Student: The target is the outer membrane usher protein FimD: MRAIITVKRGDRPVPFGSVVREVQSGVTSMAGDDGQIYLSGLPLKGNLLIQWGDGKGSQCRANYSLPEESLKQAVVMATATCS

The starting nanobody, numbered sequentially like the target, is: AVQLQASGGGFVQPGGSLRLSCAASGFTDDDYVMGWFRQAPGKEREFVSAINWYVGVKYYADSVKGRFTISRDNSKNTVYLQMNSLRAEDTATYYCARGRAELIPLFVRGDEDLVWGQGTQVTVSS

Modelled complex:
């Protein structure tokens, strides 16, 4: 499944260039402009680890859950909050 | 095999603009990323910008964000890099590259077996 998940920390997008990993599947990506993260091969629900630096304060986690109808779309658009 | 042809380089004064093009030909995978790297004489090749082909998510190195804009034309299998507010330190050979979309962190590092085009020279000089 292909998705663009836009992820925010509070009201701010996750930093551009953040390294992204979906924990269960091991799928990886990187945060692009405006906190947009393109991922392919995702399960319908999962947990994203998002890292933008070397320190523990330079990461956050975002849960996402997508409806099964998402499997019928070429690319799914969603949002998540990272904390 | 995929082949990449970069064009649009040239000589320009500081503050000027150039638009690079990278046309892809050959057999292609449906889920890929294309982008630009640059290498100045005596320096390591560095990432400049990339775009996911299908979804259009854009990536920029910090040194060019706000000045360069990447875009694509799906009907022509072509990626463009609009370079504005050019500076002397932007002088380099610019290389187009293509990689797998799920491996974007490795693309940015240049660590995967990417498909590379020939370079196009950009020279910014007062």
């Amino acid at each position: 499944m292909r998705a663009i998940i836009t992820v925010k920390r509070g009201d701010r997008p996750v930093p551009f260039g953040s390294v992204v990993r979906e924990v269960q599947s091991g799928v990886t990506s990187m945060a692009g402009d405006d906190g947009q993260i393109y991922l392919s091969g995702l399960p319908l629900k999962g947990n994203l680890l998002i890292q933008w630096g070397d320190g523990k304060g330079s990461q956050c986690r975002a849960n996402y859950s997508l409806p099964e109808e998402s499997l019928k779309q070429a690319v799914v658009m969603a949002t998540a909050t990272c904390s | 095999a995929v082949q990449l042809q970069a064009s649009g380089g040239g000589f320009v004064q500081p503050g000027g603009s150039l638009r690079l093009s990278c046309a892809a030909s050959g057999f292609t995978d449906d889920d890929y990323v294309m982008g630009w790297f640059r290498q100045a004489p005596g320096k390591e090749r560095e990432f400049v910008s990339a775009i996911n082909w299908y979804v259009g998510v854009k990536y920029y190195a910090d040194s060019v964000k706000g000045r360069f804009t990447i875009s694509r034309d799906n009907s022509k299998n072509t990626v463009y890099l609009q370079m504005n507010s050019l500076r002397a330190e932007d002088t380099a050979t610019y290389y187009c590259a293509r990689g797998r979309a799920e491996l974007i962190p490795l693309f940015v590092r240049g660590d995967e077996d990417l498909v590379w085009g020939q370079g196009t020279q950009v020279t910014v000089s007062s």

Tutor: All structures and binding outcomes here are computed predictions, not measurements.

Student: The binder's CDR3 residue Pro105 touches target Ser29. How would you classify the effect of p.Pro105Val on binding?

Tutor: Predicted binding increases, making this the current lead. Valine also reaches target Met30, probably adding hydrophobic contact.

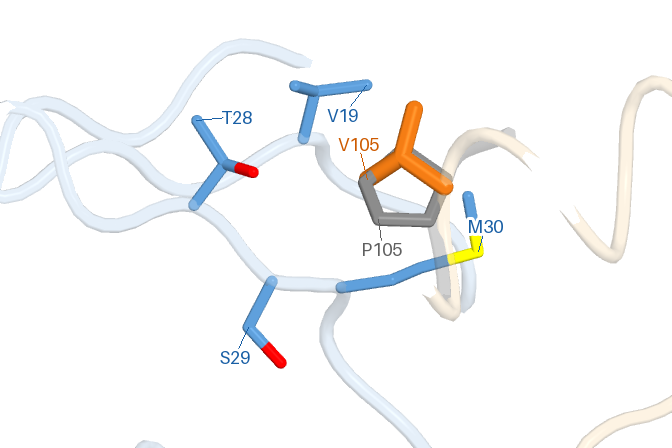
Mutation p.Pro105Val near target Ser29 and Met30, with the old side chain gray, the new orange and target residues blue. In every panel, a dashed line is a polar contact in that particular model; only those that persist from model to model count as bonds in the text.

Student: Binder Asp31 in CDR1 salt-bridges target Arg2 and hydrogen-bonds target Tyr38. In CDR2, Asn52 touches that tyrosine, and Lys58 shares a backbone hydrogen bond with target Asp33. With p.Asp31Leu, p.Asn52Leu and p.Lys58Arg, does binding go down?

Tutor: Yes, it is predicted to drop, so the current lead stays. Both leucines touch target Tyr38 and the backbone bond survives, but Asp31's polar bonds disappear, a plausible cause.

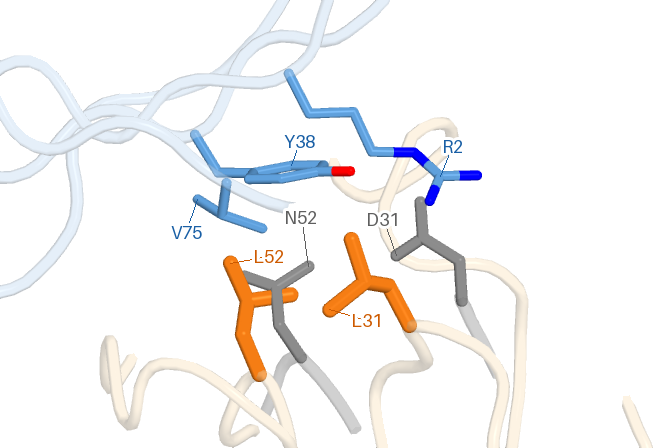
Mutations p.Asp31Leu and p.Asn52Leu near target Arg2 and Tyr38.

Student: Binder Val57 in CDR2 contacts target Ile4 and Gln36, while Gly99 in CDR3 has no lasting contact. Should I prioritize p.Val57Ile with p.Gly99Ala?

Tutor: Yes, modelled binding rises, and both carry forward. The larger isoleucine also reaches target Tyr38, which may explain it, while Ala99 stays off the target. Binder Tyr59 gains a hydrogen bond to target Met30's backbone as binder Lys58 loses its own.

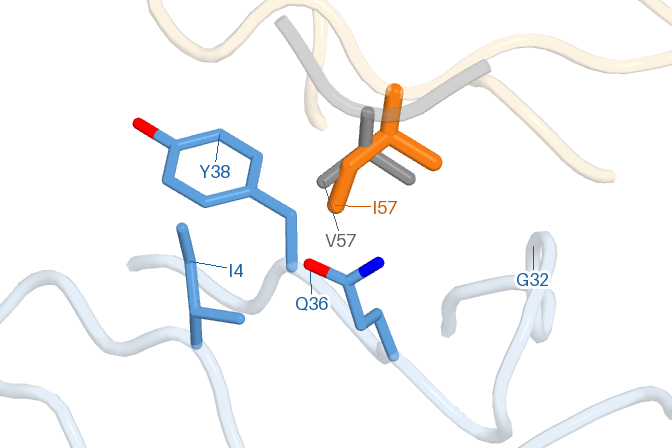
Mutation p.Val57Ile near target Ile4, Gln36 and Tyr38.

Student: Binder Asp31 still pairs with target Arg2 and, like binder Asn52, touches target Tyr38. Should p.Asp31Ser with p.Asn52Asp worry or encourage me?

Tutor: Predicted binding worsens sharply, so both are dropped. No reliable bound structure emerges. Losing the salt bridge may contribute, but the mutations aren't separated.

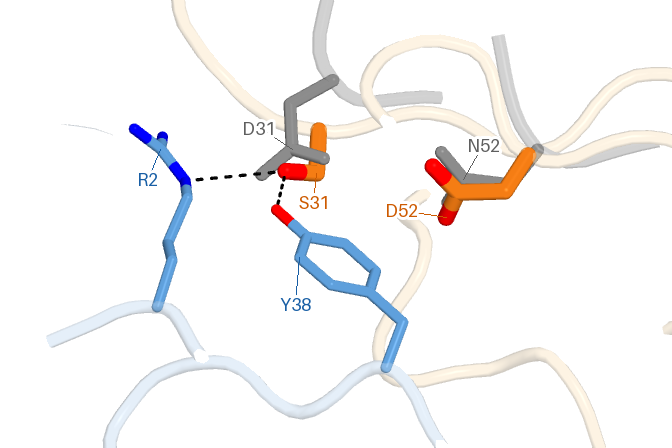
Mutations p.Asp31Ser and p.Asn52Asp near target Arg2 and Tyr38.

Student: Besides its hydrogen bond, CDR2's Tyr59 lies against target Met30, Ala31 and Gly32. Does p.Tyr59Asn help or hurt?

Tutor: It hurts predicted binding badly and is discarded. The binder's placement becomes uncertain; asparagine is probably too short to replace a ring covering that strand.

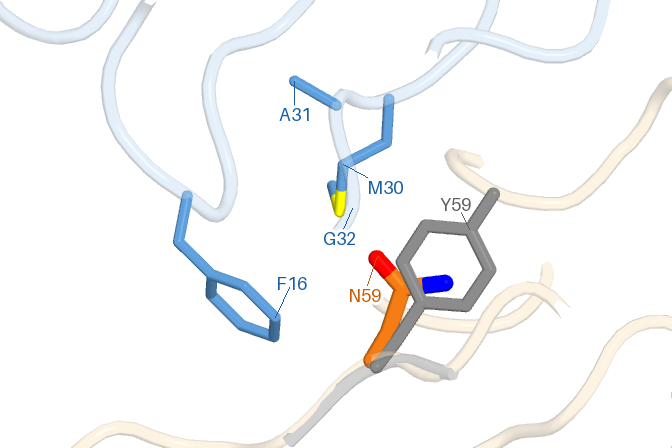
Mutation p.Tyr59Asn, overlaid on the earlier pose, near target Met30, Ala31 and Gly32.

Student: Binder Val105 now rests on target Val19, Ser29 and Met30. Does p.Val105Ser make the association less stable?

Tutor: Yes, the modelled association weakens, so valine stays. Serine only grazes those residues, suggesting a small polar group covers this partly hydrophobic patch poorly.

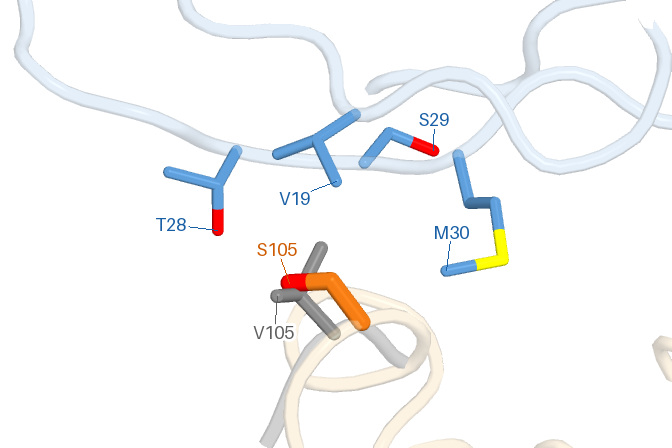
Mutation p.Val105Ser near target Val19, Ser29 and Met30.

Student: In CDR3, Val105 covers that patch, Glu102 brushes target Thr28 and Ser40, and Leu106 has no regular partner. How would you classify p.Glu102Asp, p.Val105Ile and p.Leu106Lys together?

Tutor: Predicted binding is about unchanged, and none is kept. Ile105 retains valine's contacts, Asp102 brushes target Thr28, and Lys106 stays free. Either branched hydrophobic residue seems to fit at 105.

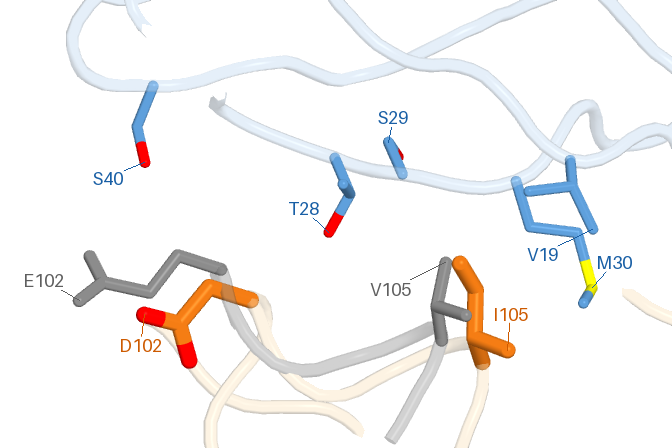
Mutations p.Val105Ile and p.Glu102Asp near target Val19, Thr28 and Met30.

Student: Binder Ile57 touches target Ile4, Gln36 and Tyr38. If I introduce p.Ile57Val, does binding go down?

Tutor: Yes, computed binding drops, so isoleucine stays. Valine no longer reaches target Tyr38, and binder Tyr59 loses its hydrogen bond while Lys58's returns. With Ala99 retained, this isolates a benefit from isoleucine's extra carbon.

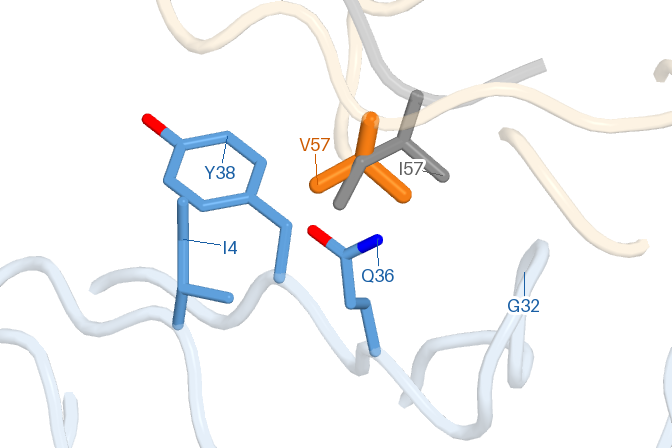
Mutation p.Ile57Val near target Ile4, Gln36 and Tyr38.

Student: In CDR3, Ala99 has no lasting contact and Val108 touches target Met30. Should I prioritize p.Ala99Gly with p.Val108Leu?

Tutor: No, leave them out; expected binding falls steeply. Leu108 still touches Met30, and binder Ala101 gains contact with target Tyr38, so the contacts don't explain it.

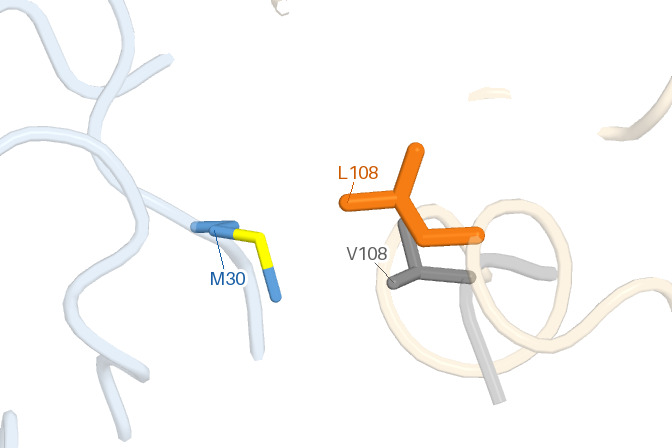
Mutation p.Val108Leu beside target Met30.

Student: Binder Ile57 meets target Ile4, Gln36 and Tyr38, and binder Tyr59 covers target Met30 through Gly32. Should I be hopeful or worried about p.Ile57His with p.Tyr59Asp?

Tutor: Binding is predicted to worsen greatly, so the current lead stands. No dependable complex emerges. These polar replacements probably sacrifice hydrophobic packing.

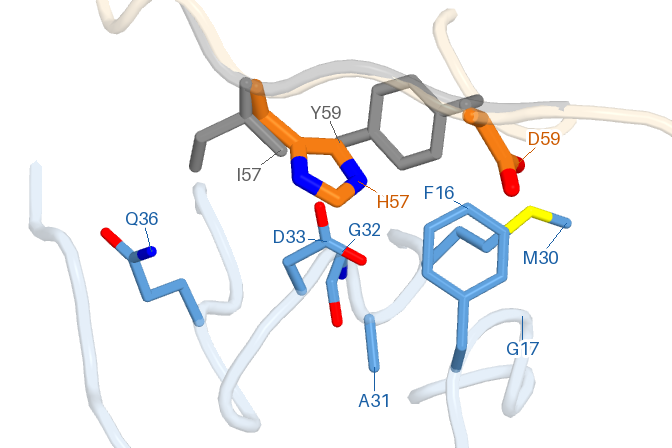
Mutations p.Ile57His and p.Tyr59Asp, overlaid on the earlier pose, near target Met30 and Gln36.

Student: CDR1's Tyr32 has no consistent contact, and CDR2's Tyr54 touches target Val75. Does p.Tyr32Phe with p.Tyr54Leu help or hurt?

Tutor: The pair helps predicted binding and joins the current lead. Leu54 meets target Arg2, Tyr38 and Val75, binder Ala101 also reaches that tyrosine, and Phe32 stays off the target. Leucine may fit more snugly, though its effect isn't isolated.

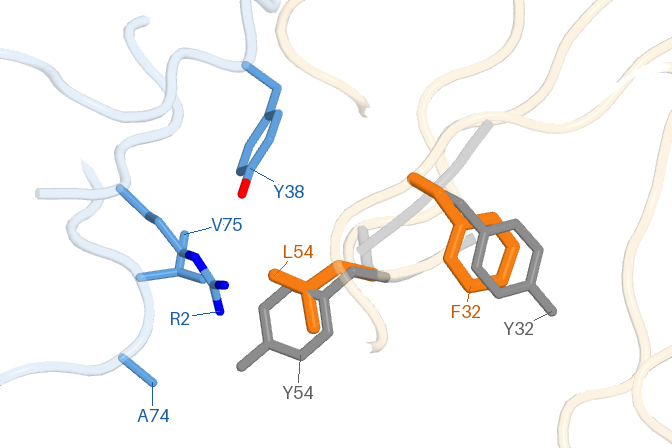
Mutations p.Tyr54Leu and p.Tyr32Phe with target Arg2, Tyr38 and Val75.

Student: Binder Asp31 now bonds with target Arg2, Tyr38 and Ser40, and binder Tyr59 with target Met30. Binder Glu102 has a backbone hydrogen bond to target Thr28. Do p.Asp31Met, p.Tyr59Ser and p.Glu102Val make the association less stable?

Tutor: Yes, far less stable in the prediction, so none is kept. The bound arrangement is uncertain, but removing both Asp31's charge and Tyr59's ring is a likely cause.

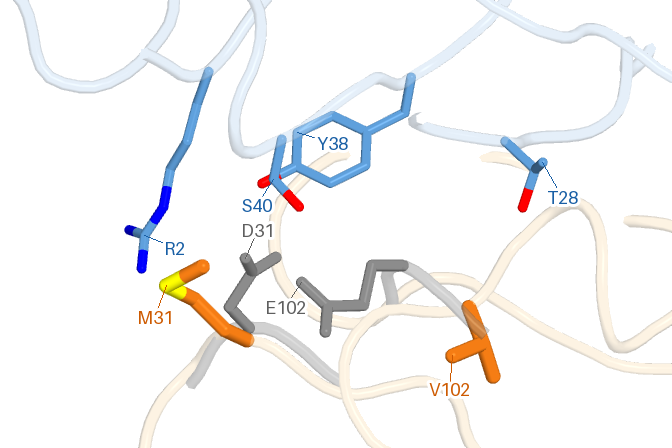
Mutations p.Asp31Met and p.Glu102Val, overlaid on the earlier pose, near target Arg2, Thr28 and Tyr38.

Student: Binder Glu102 bonds to target Thr28, while CDR3's Asp111 and Glu112 lack persistent contacts. How would you classify p.Glu102Asp, p.Asp111Ser and p.Glu112Asp?

Tutor: Computed binding is essentially unchanged, and the current lead stays. Asp102 only skims target Thr28 and Ser40, and the others remain free, so that bond seems dispensable.

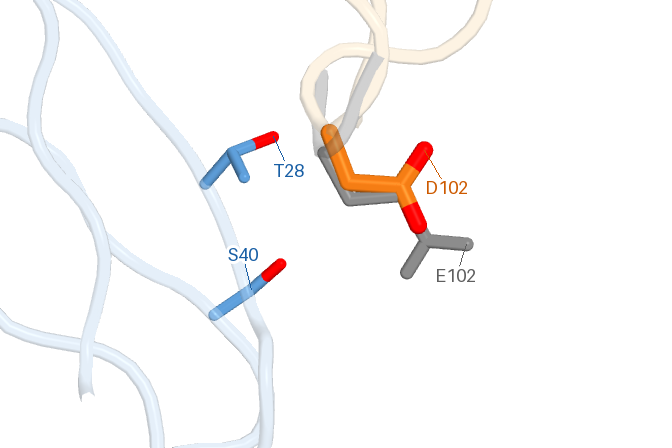
Mutation p.Glu102Asp near target Thr28 and Ser40.

Student: Binder Glu102 therefore keeps that bond, and CDR3's Leu114, like Asp111, has no steady partner. With p.Glu102Asp, p.Asp111Gly and p.Leu114Ala, does binding go down?

Tutor: No, it is predicted to go up, and all three carry forward. Asp102 again skims target Thr28 and Ser40, while Gly111 and Ala114 stay off the target. Contacts don't account for this trial's gain.

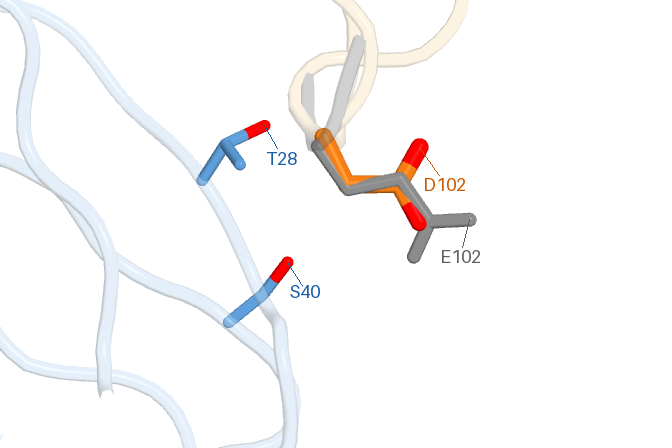
Mutation p.Glu102Asp beside target Thr28 and Ser40.

Student: Binder Asn52 touches target Tyr38, and binder Leu54 sits against target Arg2, Tyr38 and Val75. Should I prioritize p.Asn52Lys with p.Leu54Trp?

Tutor: No, pass over them; modelled binding falls sharply, with no trustworthy placement. Both larger side chains might crowd the site, and lysine may repel target Arg2.

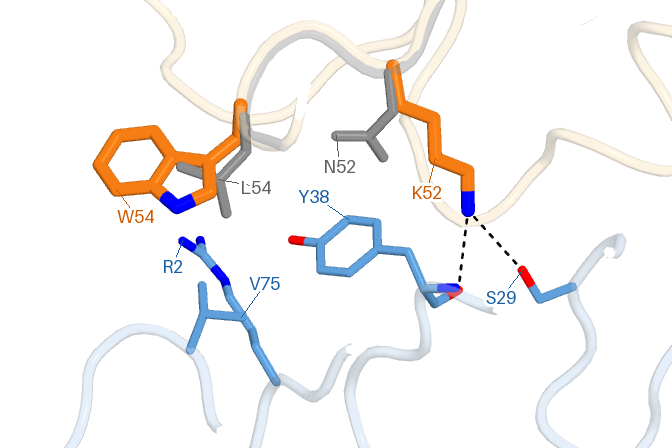
Mutations p.Leu54Trp and p.Asn52Lys near target Arg2, Tyr38 and Val75.

Student: Binder Leu54 keeps those contacts, binder Asp102 grazes target Thr28 and Ser40, and binder Val105 touches target Val19 and Ser29. Should p.Leu54Arg, p.Asp102Glu and p.Val105Pro worry or encourage me?

Tutor: Binding is expected to worsen, so none is adopted. Glu102 regains its bond and Pro105 keeps valine's contacts. However, Arg54 puts positive charge beside target Arg2, which loses a salt bridge to binder Asp30. Repulsion plausibly contributes, as may proline.

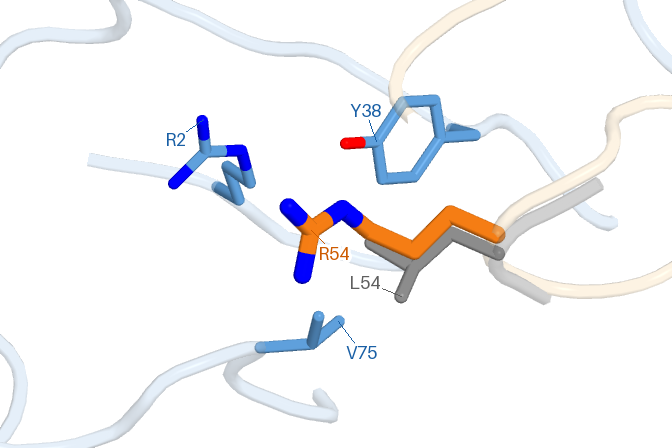
Mutation p.Leu54Arg near target Arg2, Tyr38 and Val75.

Student: Which design is best overall?

Tutor: The current lead, predicted to bind far better than the start. It carries p.Tyr32Phe, p.Tyr54Leu, p.Val57Ile, p.Gly99Ala, p.Glu102Asp, p.Pro105Val, p.Asp111Gly and p.Leu114Ala: AVQLQASGGGFVQPGGSLRLSCAASGFTDDDFVMGWFRQAPGKEREFVSAINWLVGIKYYADSVKGRFTISRDNSKNTVYLQMNSLRAEDTATYYCARARADLIVLFVRGGEDAVWGQGTQVTVSS

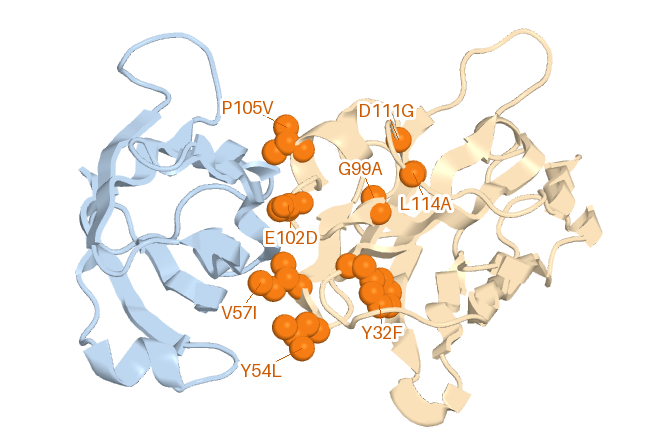
The final complex, with target pale blue, binder pale orange and side chains that differ from the start as orange spheres.

Student: What does this target want from a binder?

Tutor: The predictions favor acidic binder residues at 30 and 31 facing target Arg2, and aliphatic Leu54, Val55 and Ile57, alongside Asn52, around target Tyr38. They favor binder Tyr59 against target Met30, hydrogen-bonded to its backbone, and branched hydrophobic residues at 104, 105 and 108 over target Val19, Ser29 and Met30.

They disfavor small polar residues at binder positions 59 and 105, and shortening Ile57. On evidence from combined mutations only, they also discourage removing Asp31's charge, placing large positive residues at 52 or 54, and pairing Gly99 with Leu108.